The target was the Zf-CGNR multi-domain protein from Nocardioides marmorisolisilvae.

Target sequence: MMVSMPVNPIPLPPEDEDLLAAFANLGHGEPDLLDDPVGLRSWWSDLGGSAIPGRSTDLELLRALRRSVRALALANNGVDVELEEDTWEAIPLRLVLTGGPHLESTGPTDLTGTIASAVASALVRSSARATWPRFKACPGPECEFVFRDRTRNGSRRWCLMSECGNRAKGAAFRARAARD

Starting minibinder sequence: MSPELRAYLASLSPADREIARRFLESGRLLITDPDHLQRVAGGGDDMTREEFHRALRIANRAARIVRRALRAAR

Folding the sequences together gives this model.
Amino acid sequence: MMVSMPVNPIPLPPEDEDLLAAFANLGHGEPDLLDDPVGLRSWWSDLGGSAIPGRSTDLELLRALRRSVRALALANNGVDVELEEDTWEAIPLRLVLTGGPHLESTGPTDLTGTIASAVASALVRSSARATWPRFKACPGPECEFVFRDRTRNGSRRWCLMSECGNRAKGAAFRARAARD
Amino acid sequence: MSPELRAYLASLSPADREIARRFLESGRLLITDPDHLQRVAGGGDDMTREEFHRALRIANRAARIVRRALRAAR
């Protein structure tokens, strides 16, 4: 049968940059799963995440991590950002050399710790790749959609040019006009 | 096609079902390329943020259902 099958097998779990974008885009245009531990557990399972004991945990670490991932992606898109230093320092990771260098969680095996460790590990690996500067967030007003810039020159700035780009240009024009 | 995917697609309008179908045919199950999402949604140069978010919600839900089915088959 001539079926419209994917060119490549669908990976499980996702590649690092895809995990980072999926995490950072939680709540974008949808209810925020970082306010919904049950929904978040289902989301993690759907990505191929391991089973997690049912112990409830605070999700604020994940919200803080999401802000940091978005900030790094904005910085890759030329936006001056401040990082919230204390939040990522709470992610307990250790270096493991056997089987090739990688990071593993040393913290609790609850939902928050498991996702935080996976995201942090993906971030460390992704930031070391030549393609890291292409991991961007849209700087449009009230947007921050995280995307991978696949343009030849790495020149894409907006998630949706007709909307976010036009809003940004309108704001800049008004700011210049007000100064004079 | 899994029973969950069939049920989800049946719940959609014909236009939204087409968005889901085009996204799944692309072989992507995570949304990281806004140009691709715009093409899947069938939007022109004047696509609104609301249309973008609608396409995003549809594609994300379809993708999660497919990933769930693929995981269960392993």

All structures and outcomes here were computed, with each variant judged by how its predicted interface scored and never by a laboratory measurement.

The R64T variant underperformed the starting design in silico. Arg64, on the binder's fourth helix, had made a hydrogen bond to the target's Ser42, rested against Trp43 and formed a salt bridge with Asp46. Threonine only grazed Asp46. A short, uncharged side chain apparently could not replace an arginine that spanned the gap to this target helix and met its acidic group. The starting design remained the running best.

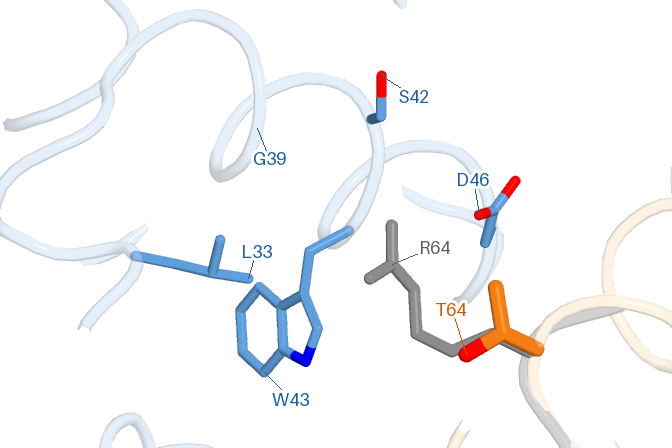
R64T near the target's Ser42, Trp43 and Asp46, with the old side chain in gray, the new one in orange and target residues in blue. Each close-up shows one of several predicted models, with close polar atoms joined by dashes; the discussion ignores those that don't recur across predictions.

With L29Y, the score was essentially unchanged. Leu29, in a binder loop, had lain against the target's Ile10, whereas the tyrosine lay against Asp18. The binder's Arg67 meanwhile picked up a contact with Ile10. This rearrangement may have traded one set of contacts for another of similar worth, and the mutation was not kept.

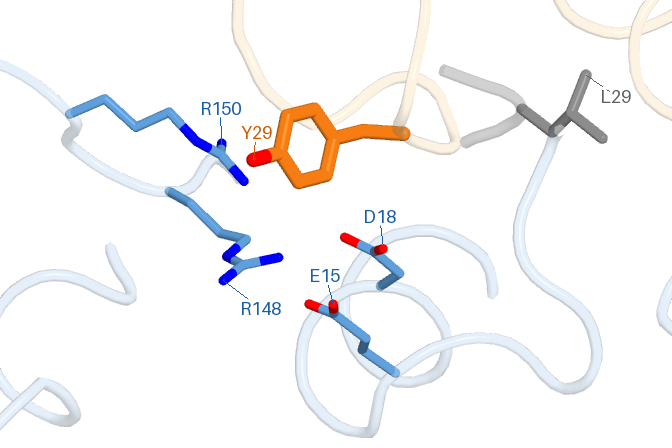
L29Y, with the old binder laid onto the new pose, near the target's Glu15, Asp18, Arg148 and Arg150.

M47I outperformed the running best in silico. At this loop position just before the binder's fourth helix, methionine and isoleucine both packed against the target's Leu160 and made a backbone hydrogen bond to Ser162. Elsewhere, the binder's Thr32 gained a hydrogen bond to the target's Asp18, while its Leu56 lost contact with Phe145. The local contacts did not explain the gain, although a stiffer, branched hydrophobic side chain might have steadied the loop. Ile47 was carried forward.

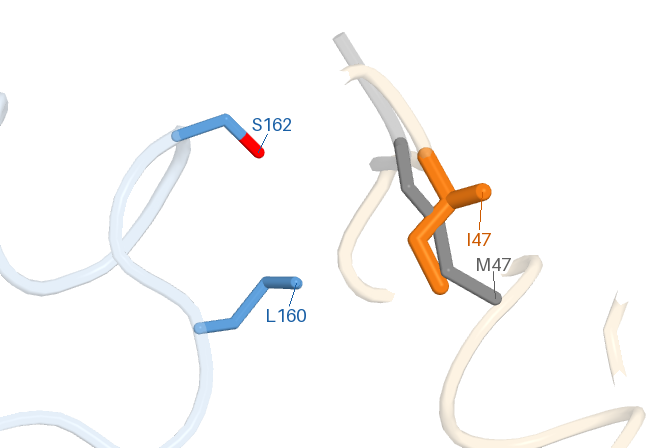
M47I beside the target's Leu160 and Ser162.

The L30N variant was superior by the score and became the running best. Leu30, in a binder loop, had touched the target's Pro14 and Asp18. Asparagine gave up Pro14 but stayed against Asp18 and formed a hydrogen bond with it, a pairing open to an amide and closed to leucine. The binder's Thr32 lost its own bond to Asp18, and its Leu56 returned to the target's Phe145. The new hydrogen bond may have helped, but it was one of several shifts.

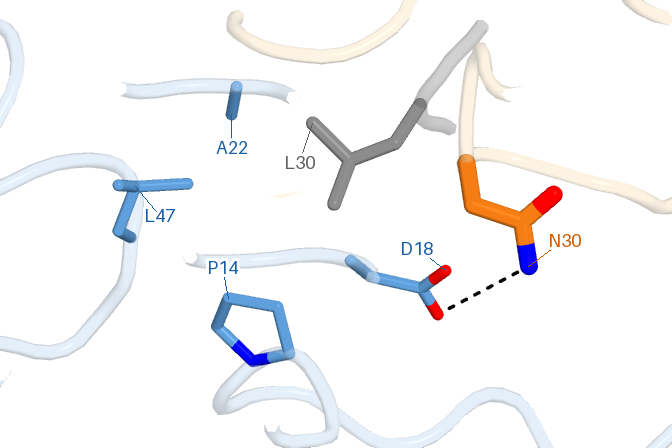
L30N among the target's Pro14, Asp18, Ala22 and Leu47.

N30K, at the same position, underperformed by a wide margin in silico. Lysine remained against the target's Asp18 and replaced the hydrogen bond with a salt bridge, which would ordinarily seem a good match. However, the binder's Thr32 no longer packed against the target's Arg148, nor its Arg68 against Asp46. The long, charged side chain may have disturbed how the binder was seated, though the contacts hardly accounted for so large a drop. Asn30 stayed.

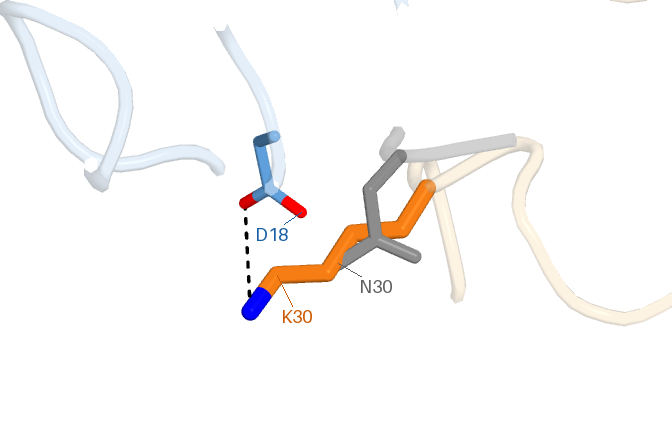
N30K next to the target's Asp18.

The I31T variant scored about level with the running best. Ile31, in the same binder loop, had only brushed the target's Asn25 and Phe145, and threonine brushed Phe145 alone. With so little contact to lose, a smaller and more polar side chain seemed to matter little. Ile31 was retained.

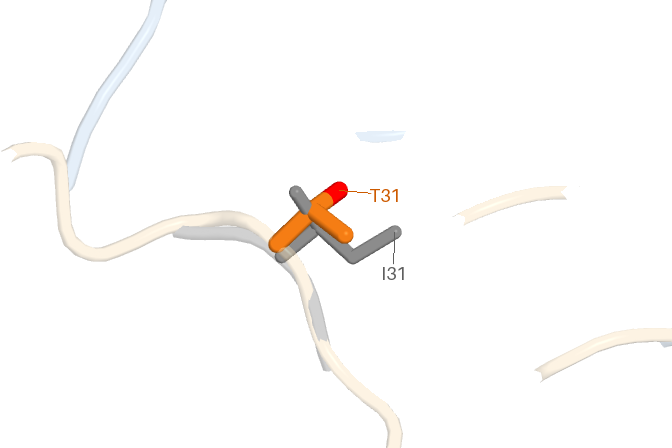
I31T, with no target residue close enough to be drawn.

L56I made no appreciable difference to the score. From the binder's fourth helix, Leu56 had reached the target's His28 and Phe145, while isoleucine reached only Phe145. The binder's Leu37 also came against Phe145, and its Asn30 lost the hydrogen bond to the target's Asp18. Either hydrophobic isomer could apparently cover the aromatic ring, with the other changes roughly cancelling. The running best kept its leucine.

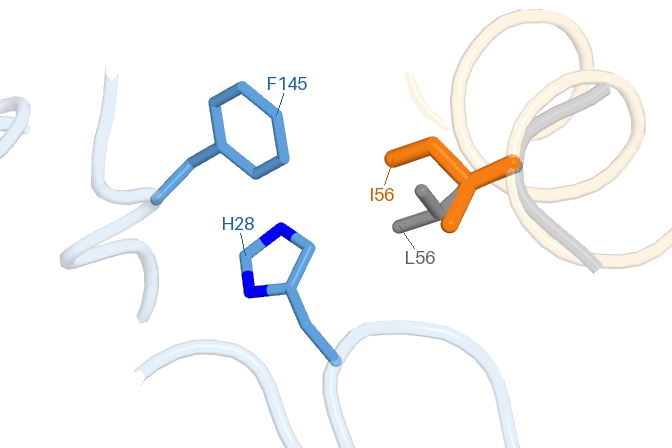
L56I beside the target's His28 and Phe145.

T48W was far inferior by the score. Thr48, in the binder loop beside Ile47, had made only glancing contact with the target's Leu160 and Glu163. With tryptophan there, the prediction could not place the binder reliably, so no new contacts could be read from it. One possibility was that the large indole ring did not fit where this loop approached the target. A residue with few contacts was thus not necessarily free to change, and Thr48 stayed.

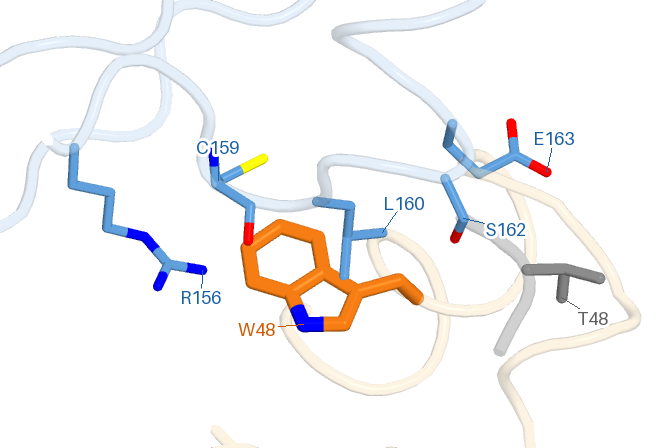
T48W, with the variant laid onto the earlier design's pose, near the target's Arg156, Cys159, Leu160, Ser162 and Glu163.

In silico, L24Y underperformed the running best severely. Leu24, on the binder's second helix, had scarcely reached the target's Met5, and tyrosine found no consistent partner on the target. The binder shifted its position, and the salt bridge from its Asp33 to the target's Arg150 disappeared. The effect was probably indirect, perhaps because the bulkier ring altered the binder's own packing. The mutation was discarded.

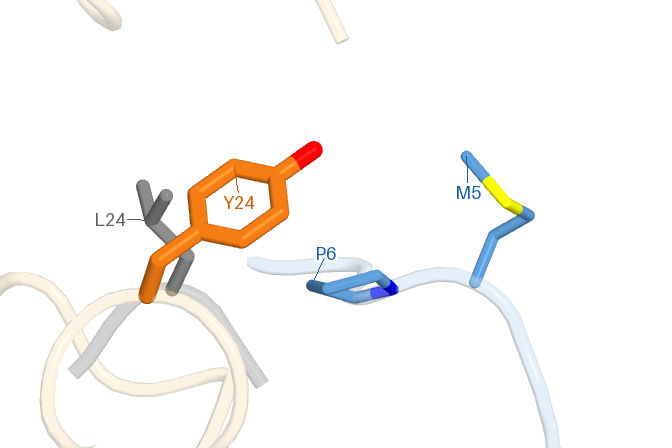
L24Y near the target's Met5 and Pro6.

The R49Y variant was inferior by the score. Arg49, early in the binder's fourth helix, had made a hydrogen bond to the backbone of the target's Pro141, while lying close to the like charge of Arg167. Tyrosine removed that charge, bonded to the backbone of Glu142 instead, and packed against Cys143, Glu163 and Cys164. These contacts looked favorable and did not explain the loss. Arginine, which was retained, may have better suited the nearby target glutamates.

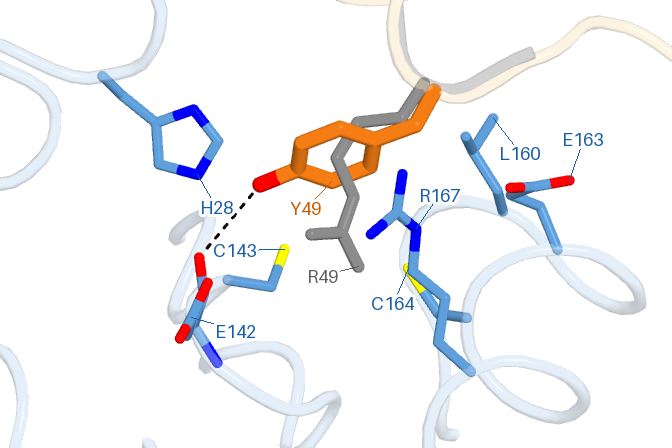
R49Y among the target's Glu142, Cys143, Glu163, Cys164 and Arg167.

R67N also underperformed in silico. In the running best, Arg67 extended from the binder's fourth helix to make a hydrogen bond with the backbone of the target's Pro11 and to lie against Asp46 and Leu47. Asparagine touched only Leu12, and the binder's Asn30 lost its hydrogen bond to the target's Asp18. The shorter side chain was probably unable to bridge the target's N-terminal loop and the neighboring helix. Arg67 was kept.

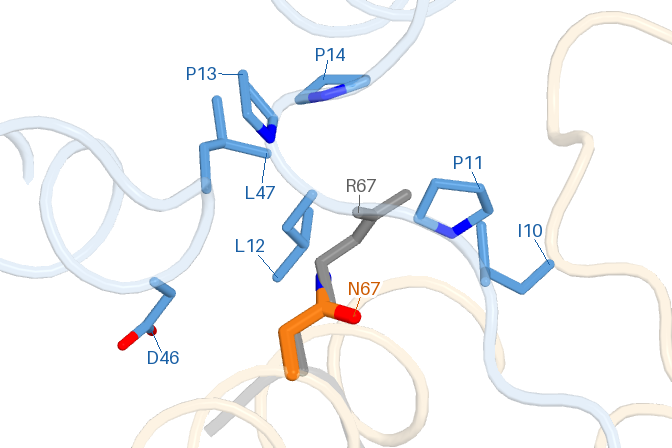
R67N near the target's Pro11, Leu12, Asp46 and Leu47.

For R21I, the score stayed much where it was. Arg21, on the binder's second helix, had had no lasting contact with the target, whereas isoleucine settled against the target's Met1 and Val3. That pairing was chemically reasonable, but chain ends are often mobile, and contact with this one may have been worth little. The mutation was not adopted.

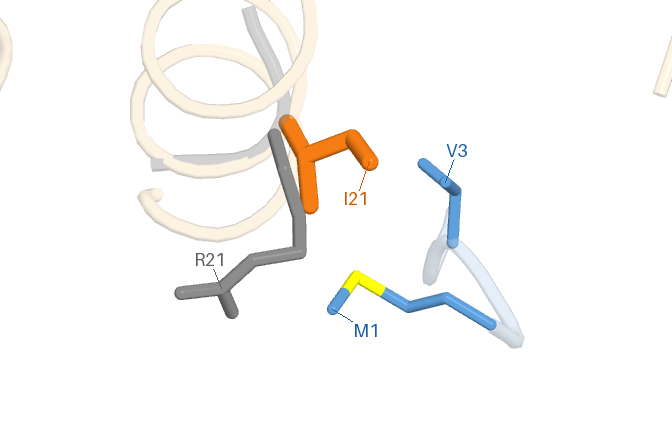
R21I beside the target's Met1 and Val3.

N30Y outperformed the running best in silico and replaced it. The binder's loop gave up the hydrogen bond from Asn30 to the target's Asp18, but tyrosine packed against Pro14, Asp18 and Leu47 together. The binder's Arg49 and Arg67 also gained hydrogen bonds to the target backbone, at Glu142 and Asp46 respectively. The broad ring probably filled this partly hydrophobic site more fully than leucine, asparagine or lysine had. Across the four residues, fit appeared to count for more than charge pairing with Asp18.

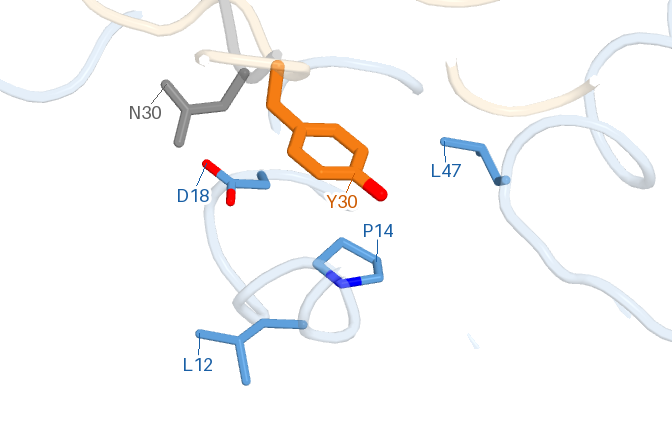
N30Y among the target's Leu12, Pro14, Asp18 and Leu47.

L70R was neither superior nor inferior by the score. Leu70, late in the binder's fourth helix, had rested on the target's Pro11 in the running best, and arginine rested on the adjacent Ile10. The aliphatic part of arginine could presumably stand in for leucine at this edge of the interface. Leu70 remained in place.

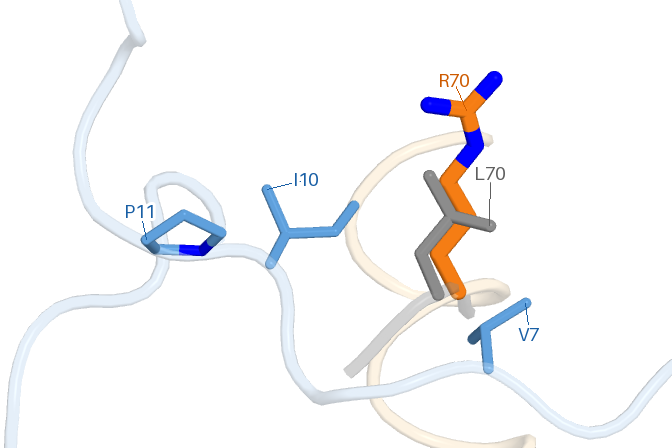
L70R near the target's Val7, Ile10 and Pro11.

The I47A variant underperformed heavily in silico. The binder's Ile47 had packed against the target's Leu160 and made a backbone hydrogen bond to Ser162, but with alanine the model found no dependable arrangement of the complex. Alanine has the same backbone groups, so the missing side chain was the likely cause. Together with the result for methionine, this suggested that the loop needed a substantial hydrophobic residue to anchor it. Ile47 was retained.

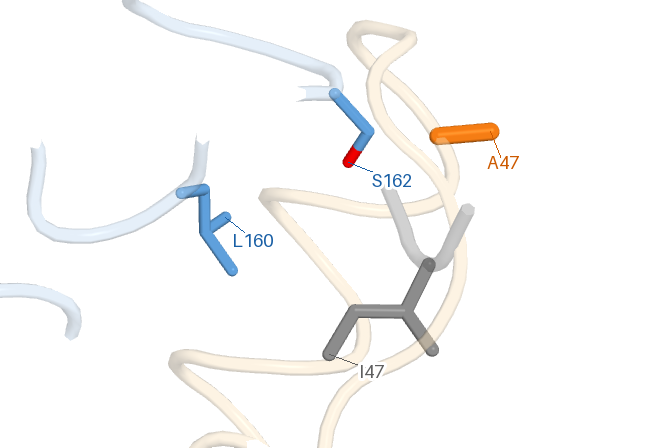
I47A, with the variant laid onto the earlier design's pose, beside the target's Leu160 and Ser162.

By the score, R68L was inferior to the running best. Arg68, on the binder's fourth helix, had formed a salt bridge with the target's Asp46, which leucine only skimmed. The binder's Tyr30, Arg57 and Arg64 also lost their packing against the target's Leu47, Gly29 and Trp43, respectively. Removing the charge pair may have loosened the helix along this side of the target, and the mutation was dropped.

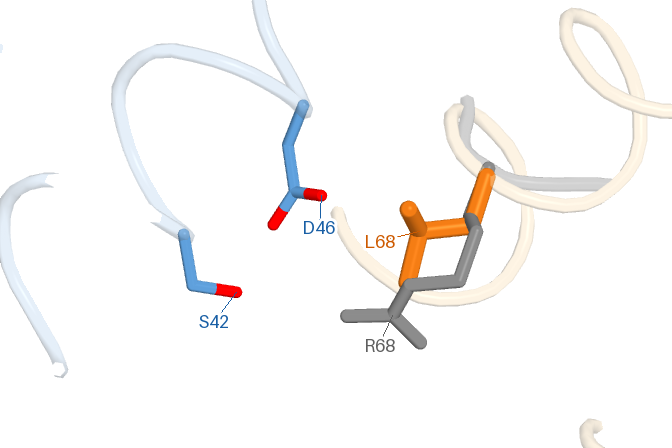
R68L near the target's Ser42 and Asp46.

The best design overall was the N30Y variant, which differed from the start by L30Y and M47I. It was far superior to the starting design by the score, and its interface was predicted with confidence.

Final minibinder sequence: MSPELRAYLASLSPADREIARRFLESGRLYITDPDHLQRVAGGGDDITREEFHRALRIANRAARIVRRALRAAR

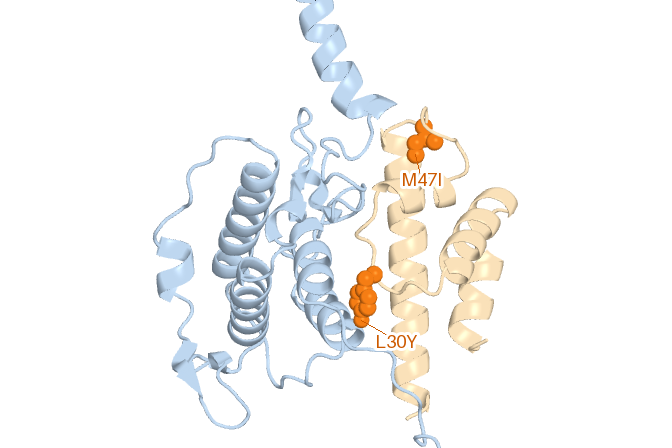
The whole final complex, with the target in pale blue, the binder in pale orange and the side chains that differ from the start as orange spheres.

For this target, the predictions favored a sizeable hydrophobic side chain at binder position 47, best of all isoleucine among those tried, against the target's Leu160. At position 30 they favored tyrosine, covering the target's Pro14, Asp18 and Leu47. Long, positively charged arginines were preferred at binder positions 64, 67 and 68, around the target's Asp46, and at position 49, beside the backbone of Pro141 and Glu142. Leucine and isoleucine served about equally at position 56, against the target's Phe145.

The modelled interface also rested on binder residues that were never varied. Thr32 made a backbone hydrogen bond with the target's Arg148, Asp33 and Asp35 paired with its Arg150 and Arg156, and Phe52 packed against its Phe145 and Leu160. His53, Arg57 and Asn60 made hydrogen bonds to the target loop from His28 to Glu30.

The predictions disfavored alanine at binder position 47, lysine at 30, tryptophan at 48, tyrosine at 24 or 49, and the shorter, uncharged residues tried at 64, 67 and 68. The mutations at 21, 29, 31 and 70 were tolerated but brought no computed benefit.